# Nanobody swaps against a DUF4296 domain-containing protein

The target is a DUF4296 domain-containing protein from Cytophagales.

Target sequence: MRLIHPVNGRLERAMTMRTFLIIGLILFGCASKEAVPAGILTSEEMVEMYSEMYLAEEKVNRMGLPRDSAVKVFKIIERKVFEKTKVSDTVFRQSIHYYMDRPLEMEQIYTAVVDSLNLREQRTTVKSVKE

Starting nanobody, numbered sequentially rather than by an antibody scheme: EVQLLESGGGLVQPGGSLRLSCAASGRTLSDYMMAWFRQAPGKERELVSEIVDDEFTNYADSVKGRFTISRDNSKNTLYLQMNSLKPEDTAVYYCNALSLIDVDEDGYWGQGTLVTVSS

This is the structural model for those sequences.
Amino acid sequence: MRLIHPVNGRLERAMTMRTFLIIGLILFGCASKEAVPAGILTSEEMVEMYSEMYLAEEKVNRMGLPRDSAVKVFKIIERKVFEKTKVSDTVFRQSIHYYMDRPLEMEQIYTAVVDSLNLREQRTTVKSVKE
Amino acid sequence: EVQLLESGGGLVQPGGSLRLSCAASGRTLSDYMMAWFRQAPGKERELVSEIVDDEFTNYADSVKGRFTISRDNSKNTLYLQMNSLKPEDTAVYYCNALSLIDVDEDGYWGQGTLVTVSS
Repeated sequence: MRLIHPVNGRLERAMTMRTFLIIGLILFGCASKEAVPAGILTSEEMVEMYSEMYLAEEKVNRMGLPRDSAVKVFKIIERKVFEKTKVSDTVFRQSIHYYMDRPLEMEQIYTAVVDSLNLREQRTTVKSVKE
Repeated sequence: EVQLLESGGGLVQPGGSLRLSCAASGRTLSDYMMAWFRQAPGKERELVSEIVDDEFTNYADSVKGRFTISRDNSKNTLYLQMNSLKPEDTAVYYCNALSLIDVDEDGYWGQGTLVTVSS
């Protein structure tokens, strides 16, 4: 077996999906960053945005407001999330559409959102107990 | 860190008016839901009014039409205009700030200002 390096003289015919998967396993650690079109959020940025929007909804839900009032307050908080993250509503909406056509990536984003929210909750609980 | 200091409480006759102020320091109020709570002797603390930006206000039924919440971001101050005061409005009034955007930041309370409505 030759080296695990991606530079291999035998690659000219090995441009199949399977060959890229083997070489890509080595490269996935390096190339897993971001390969999204301009104007589309990376999966990591999507995780941040979904996490922020979920937390915004939870804050509004804890306010105990009537439905119409909750919608108004949520819209205010939503604008502040866009300002805080420096992500426009348009870019976020376009990115949602991009990932909706990629169900495996969307599932990974949702899984990471759940993990991120669970970690944040654990961190908050530990602070409360130790104080 | 936000520090809140209430002022403007005092003794007033029924039908009278008072204006409460809550001066904030440390951070600007623009990213906070601001509220007034009150606690009468022997009772639990209750929400009086709350405000988000200049776009949303809410009032307890017992004060609707008599009390007006407002804020002045340039002075970093929350207000409660209390009109047509009743003996039932006698309480310590507390200012409260809850972050709209940082879920991990705890809410802040002032030390309170006493309002007594009595003949």

All structures and outcomes here are computed predictions, not laboratory measurements.

## D53->W

Q: What does D53->W in the binder's CDR2 do?

A: The mutant ranks lower than the starting design, which remains the reference. D53 lies against target I76 and forms a salt bridge with target K80. With tryptophan, the model cannot place the binder reliably, so blaming the lost charge is only an inference.

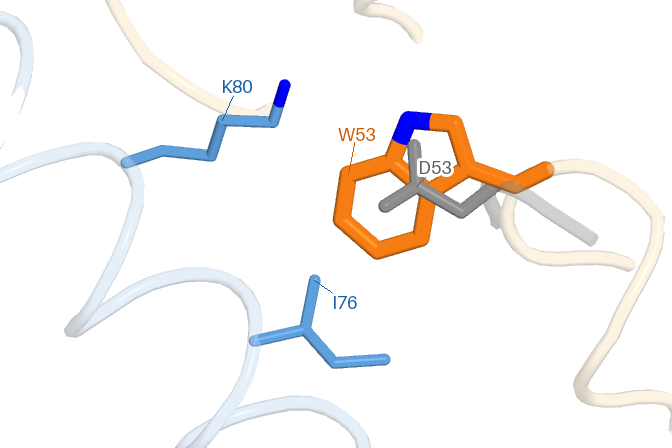
D53->W beside target I76 and K80, with the old side chain gray, the new one orange and target residues blue. Dashes in these pictures mark polar contacts in a single prediction; only those that persist from model to model count as bonds in the text.

## N58->D and D104->Y

Q: How does the binder fare with N58->D in CDR2 and D104->Y in CDR3?

A: It ranks about level, and neither swap is kept. Binder position 58 loses a faint contact with target L65. Y104 exchanges salt bridges to target R120 and R123 for packing against R120, T124 and K127, while binder V103 reaches target E58. The new packing may offset the lost charge pairing.

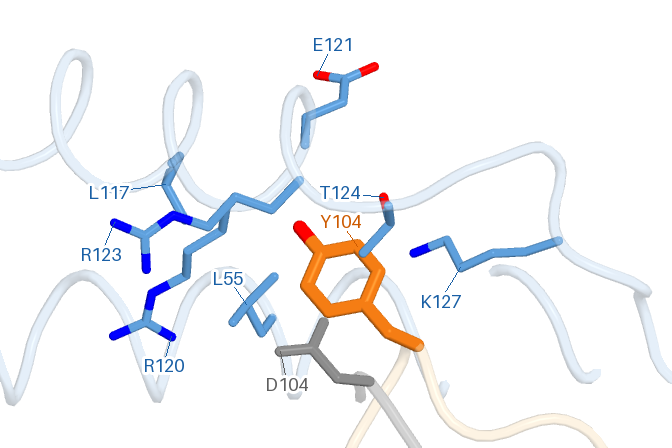
D104->Y with target residues including R120, R123, T124 and K127.

## I101->L

Q: What follows from I101->L in the binder's CDR3?

A: This mutant is predicted to bind far more tightly and becomes the reference. I101 rests against target K80 and K84, with a backbone hydrogen bond to K84; L101 retains only the K80 contact. Binder F56 gains target K72, but binder D53 and D104 let go of target I76 and R123, respectively. These contacts do not explain so large a gain.

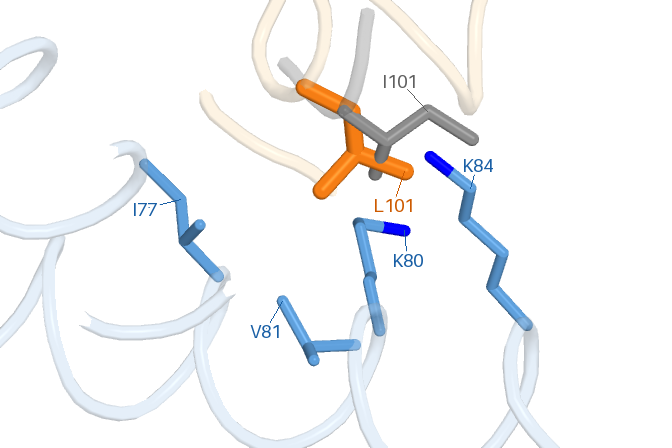
I101->L among target I77, K80, V81 and K84.

## Y32->F and E105->D

Q: Where does a binder with Y32->F in CDR1 and E105->D in CDR3 rank?

A: It scores above the reference, and both swaps carry forward. Binder position 32 has no stable target contact before or after. E105 only grazes target K59, whereas D105 makes a backbone hydrogen bond to it. The shorter acid may help the loop settle there, though neither swap can be credited alone.

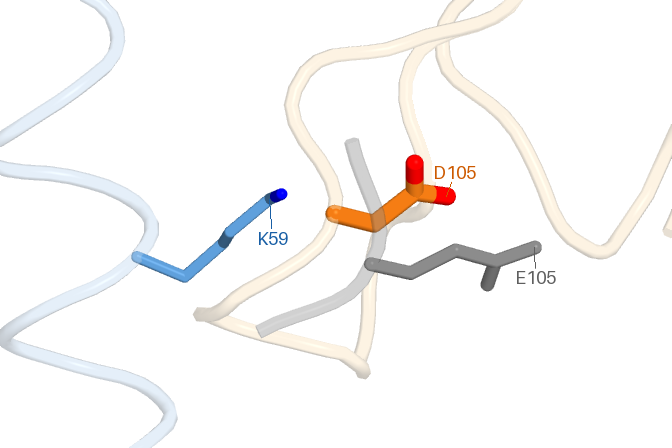
E105->D next to target K59.

## F56->L

Q: What is the effect of F56->L in the binder's CDR2?

A: The modelled interaction gets much weaker, so F56 stays. Its ring spans target S69, K72 and V73, while leucine reaches only K72. This stretch of helix seems to suit a broad, flat side chain.

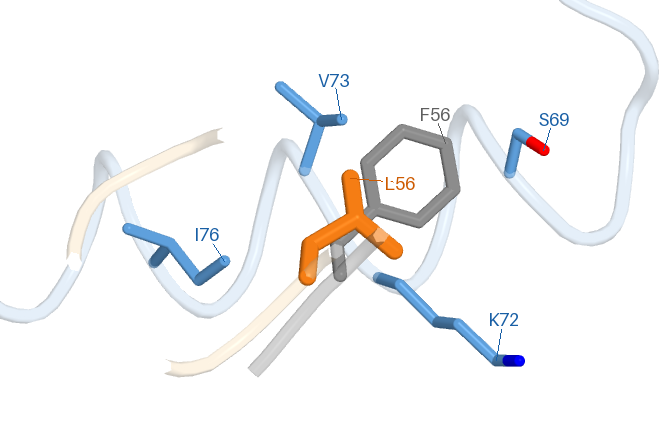
F56->L with target S69, K72, V73 and I76.

## E50->W and D104->W

Q: How do E50->W in CDR2 and D104->W in CDR3 affect the binder?

A: The mutant scores far below the reference and is dropped. E50 skims target L65, whereas W50 meets S69 and V73. W104 gives up the salt bridge to target R120 and lies against L55, E121 and T124. Binder E55 loses target I76 and R79, and binder F56 trades target S69 for I76. Crowding around CDR2 is plausible, but this mutant cannot separate the swaps.

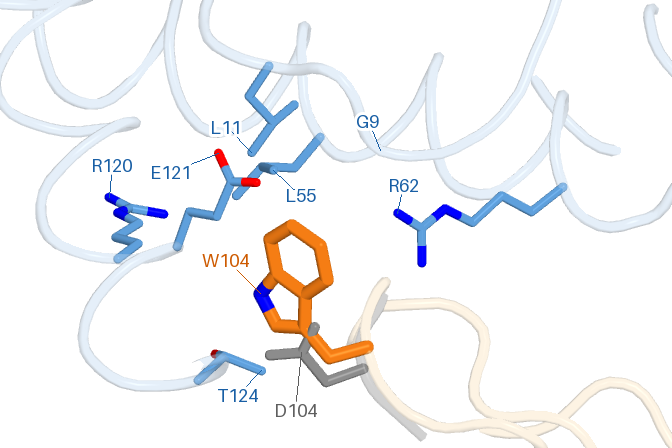
D104->W with target residues including L55, R120, E121 and T124.

## A35->W

Q: What happens with A35->W in the binder's CDR1?

A: By the model, binding becomes much less likely, and the reference stands. A35 has no lasting contact with the target. W35 reaches target M63, but the binder shifts: its L101 gains target V81 and K84, while its S30, L98 and V103 lose target K80, M63 and K59, respectively. The added bulk probably pushes the binder out of position.

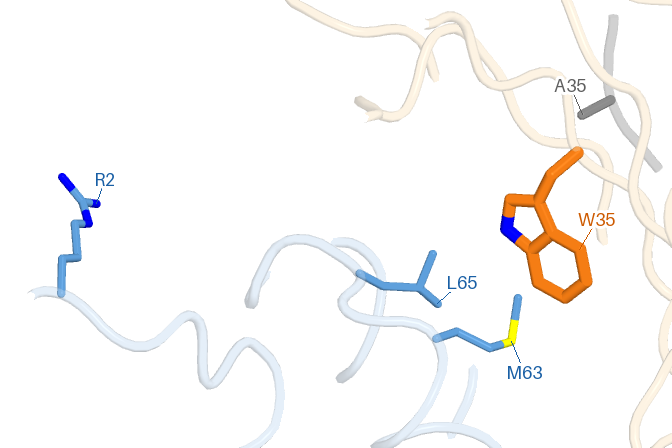
A35->W with target R2, M63 and L65.

## V52->I

Q: How does V52->I in the binder's CDR2 compare with the reference?

A: Predicted binding is essentially unchanged, and V52 is retained. Isoleucine keeps the contact with target I76 and adds V73, but binder D53 loses a salt bridge to target R79. The gain and loss may cancel.

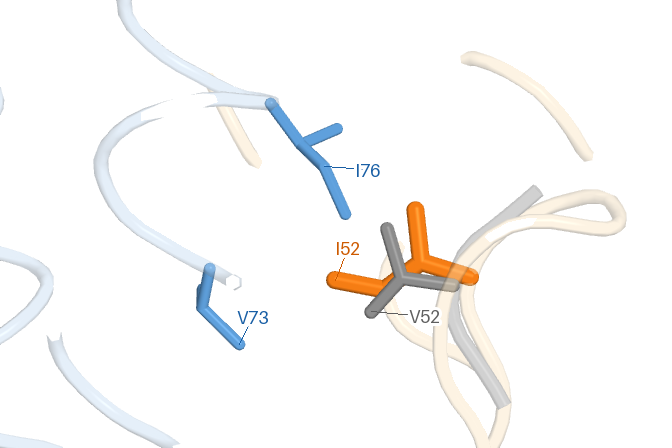
V52->I beside target V73 and I76.

## L100->I

Q: What does L100->I in the binder's CDR3 do?

A: The mutant is predicted to bind more weakly and is set aside. Both isomers contact target I77 and K80, yet the pose moves. Binder L98 loses target K59 and M63, and binder F56 trades target K72 for L65, while binder M33 and L101 gain contacts. Branching nearer the backbone may alter how the loop sits.

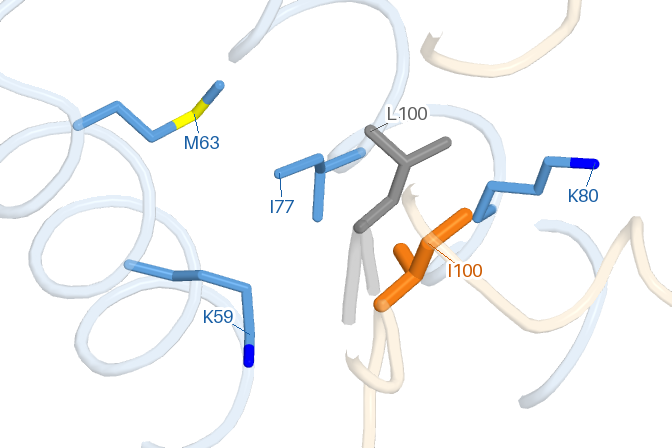
L100->I with target K59, M63, I77 and K80.

## L100->T

Q: How does L100->T fare at the same binder position?

A: It ranks far lower, so leucine stays. Threonine still meets target I77 and K80, and binder L101 gains target K84, so contacts alone do not account for the drop. Threonine branches like isoleucine but is smaller and more polar, suggesting that both leucine's shape and its hydrophobicity matter.

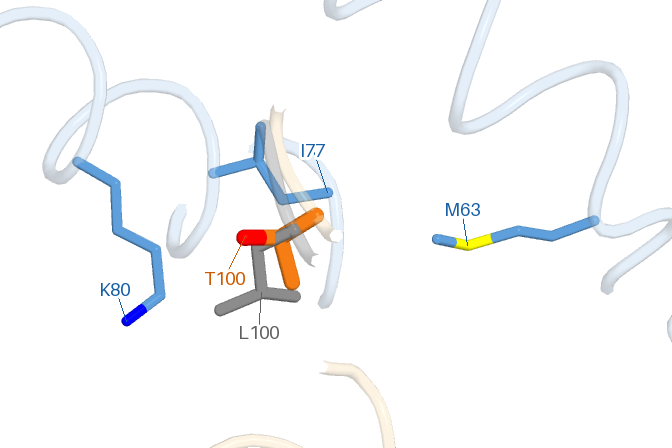
L100->T with target M63, I77 and K80.

## D53->W on the current reference

Q: What does D53->W do now that the binder carries L101, F32 and D105?

A: Predicted binding is much weaker, and D53 remains. Its salt bridges to target R79 and K80 give way to packing against I76 and K80. The binder moves, picking up target M63, L65 and S69, while its S30 and L100 lose target K80 and its V103 loses target K59. Both results at this position suggest that an acid helps anchor CDR2 to the basic patch.

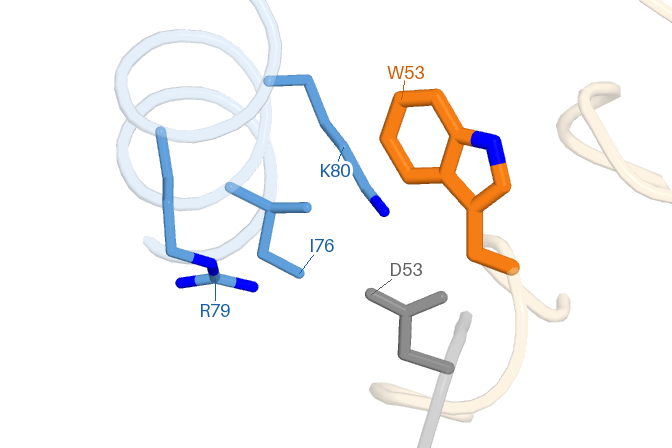
D53->W beside target I76, R79 and K80.

## L101->T

Q: Where does L101->T in the binder's CDR3 rank?

A: Far below the reference, which is kept. In that reference, L101 lightly brushes target I77, K80, V81 and K84; threonine brushes only I77. Leucine also outranks isoleucine here, so a hydrophobic side chain that branches farther from the backbone may fit best.

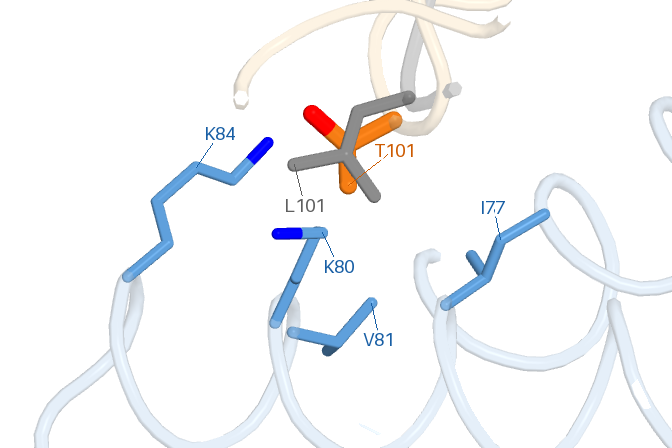
L101->T among target I77, K80, V81 and K84.

## S99->A

Q: What comes of S99->A in the binder's CDR3?

A: The modelled interaction gets stronger, making this mutant the reference. The backbone hydrogen bond to target K59 survives, and binder D104 gains a salt bridge with target R62. The serine hydroxyl appears dispensable, and alanine may favor a loop shape that positions D104 better.

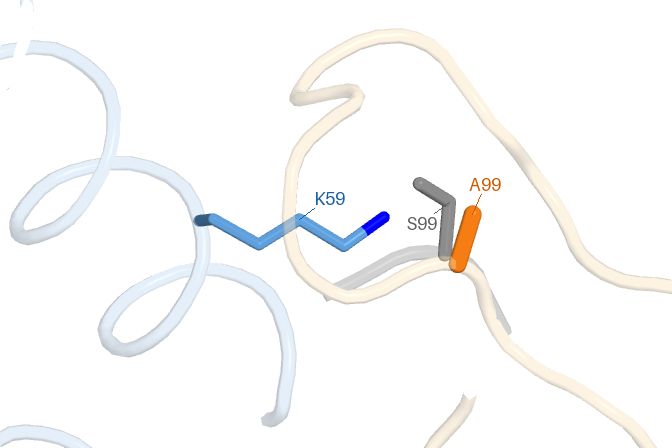
S99->A next to target K59.

## S30->D and D104->W

Q: How does the binder respond to S30->D in CDR1 with D104->W in CDR3?

A: Its rank hardly moves, and neither swap is adopted. D30 preserves the backbone hydrogen bond to target K80. W104 replaces salt bridges to target R62 and R120 with packing against L55, R120, E121 and T124. Position 104 thus seems to tolerate an aromatic ring, which casts suspicion on E50->W in the earlier double tryptophan mutant without isolating it.

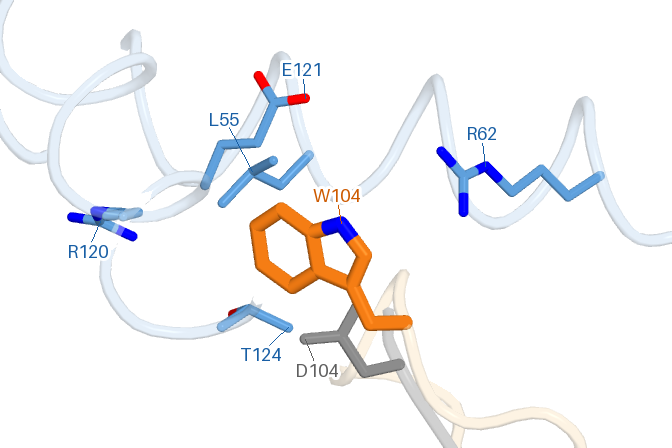
D104->W with target L55, R62, R120, E121 and T124.

## D105->Q

Q: What is the result of D105->Q in the binder's CDR3?

A: The mutant is less likely to bind, by the model, so D105 stays. The backbone hydrogen bond to target K59 fades to a glancing contact. Binder V103 trades target E58 and R62 for L55, binder F56 loses target K72, and binder D104 gains target K127. Glutamine and glutamate both lack that hydrogen bond, so aspartate's shorter length may matter as well as its charge.

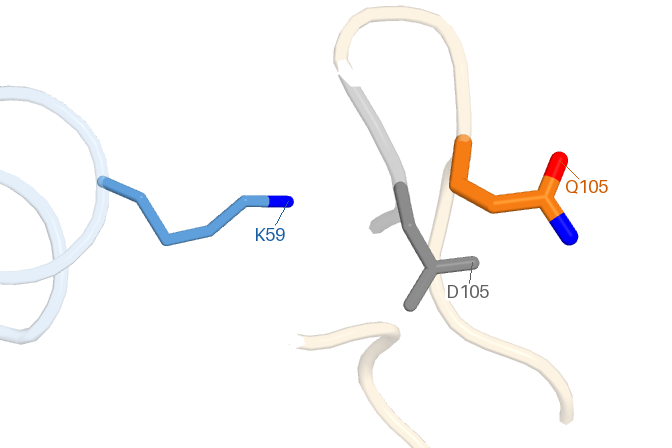
D105->Q next to target K59.

## E50->L

Q: What does E50->L in the binder's CDR2 do?

A: It scores far below the reference and is not kept. Leucine sits more fully against target L65 than glutamate does, and binder V52 and V103 gain contacts. However, binder S30, M33 and L98 lose target K80, V73 and M63, respectively. As may be true of tryptophan, a hydrophobic residue here seems to gain local contact at the expense of the wider fit.

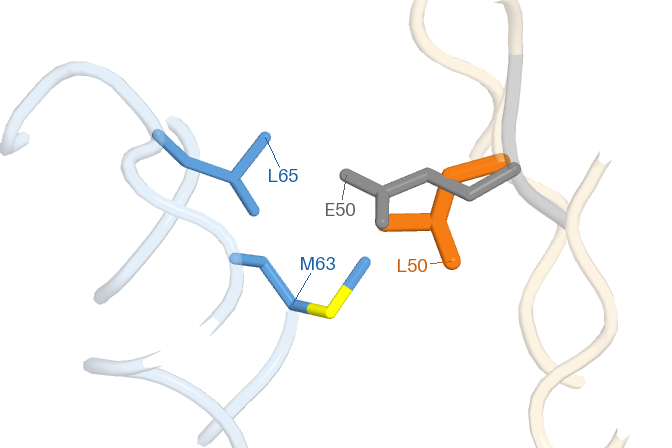
E50->L near target M63 and L65, with the old binder overlaid on the new pose.

## The final design and what the target wants

The best design carries Y32->F, S99->A, I101->L and E105->D. It ranks far higher than the start, and its interface is predicted with confidence.

Final sequence: EVQLLESGGGLVQPGGSLRLSCAASGRTLSDFMMAWFRQAPGKERELVSEIVDDEFTNYADSVKGRFTISRDNSKNTLYLQMNSLKPEDTAVYYCNALALLDVDDDGYWGQGTLVTVSS

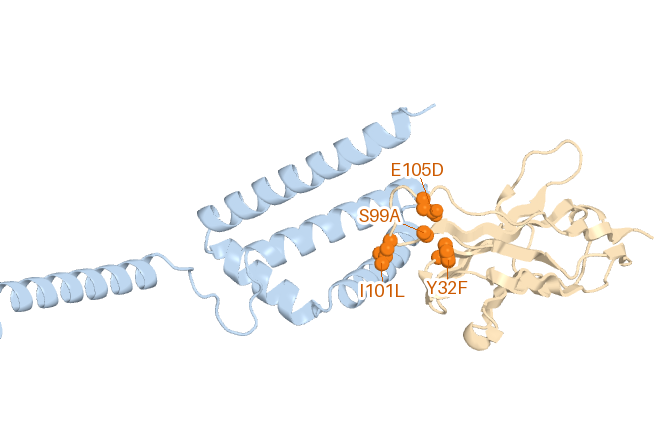
The whole final complex, with the target pale blue, the binder pale orange and side chains that differ from the start as orange spheres.

The predictions favor a binder that combines acids for the target's basic residues with closely fitted hydrophobic side chains. In CDR2, acidic D53 pairs with target R79 and K80, and binder E55 also pairs with R79. Aromatic F56 on the binder covers target S69, K72 and V73, while binder V52 meets target I76. In CDR1, M33 lies against target M63 and V73, and binder S30 makes a backbone hydrogen bond to target K80.

In CDR3, the model prefers leucine at 100 and 101, against the target helix bearing I77, K80 and K84. Target K59 takes backbone hydrogen bonds from binder A99, D102 and D105, with alanine favored at 99 and aspartate at 105, while binder L98 and V103 rest against that same lysine. Binder D104 pairs with target R62 and R120, although aromatic replacements appear tolerable in some combinations.

The predictions argue against tryptophan at binder positions 35 and 53, hydrophobic replacements for E50, leucine for F56, glutamine for D105, and isoleucine or threonine at 100 and 101. They favor keeping the overall fit intact over adding a local contact that disturbs it.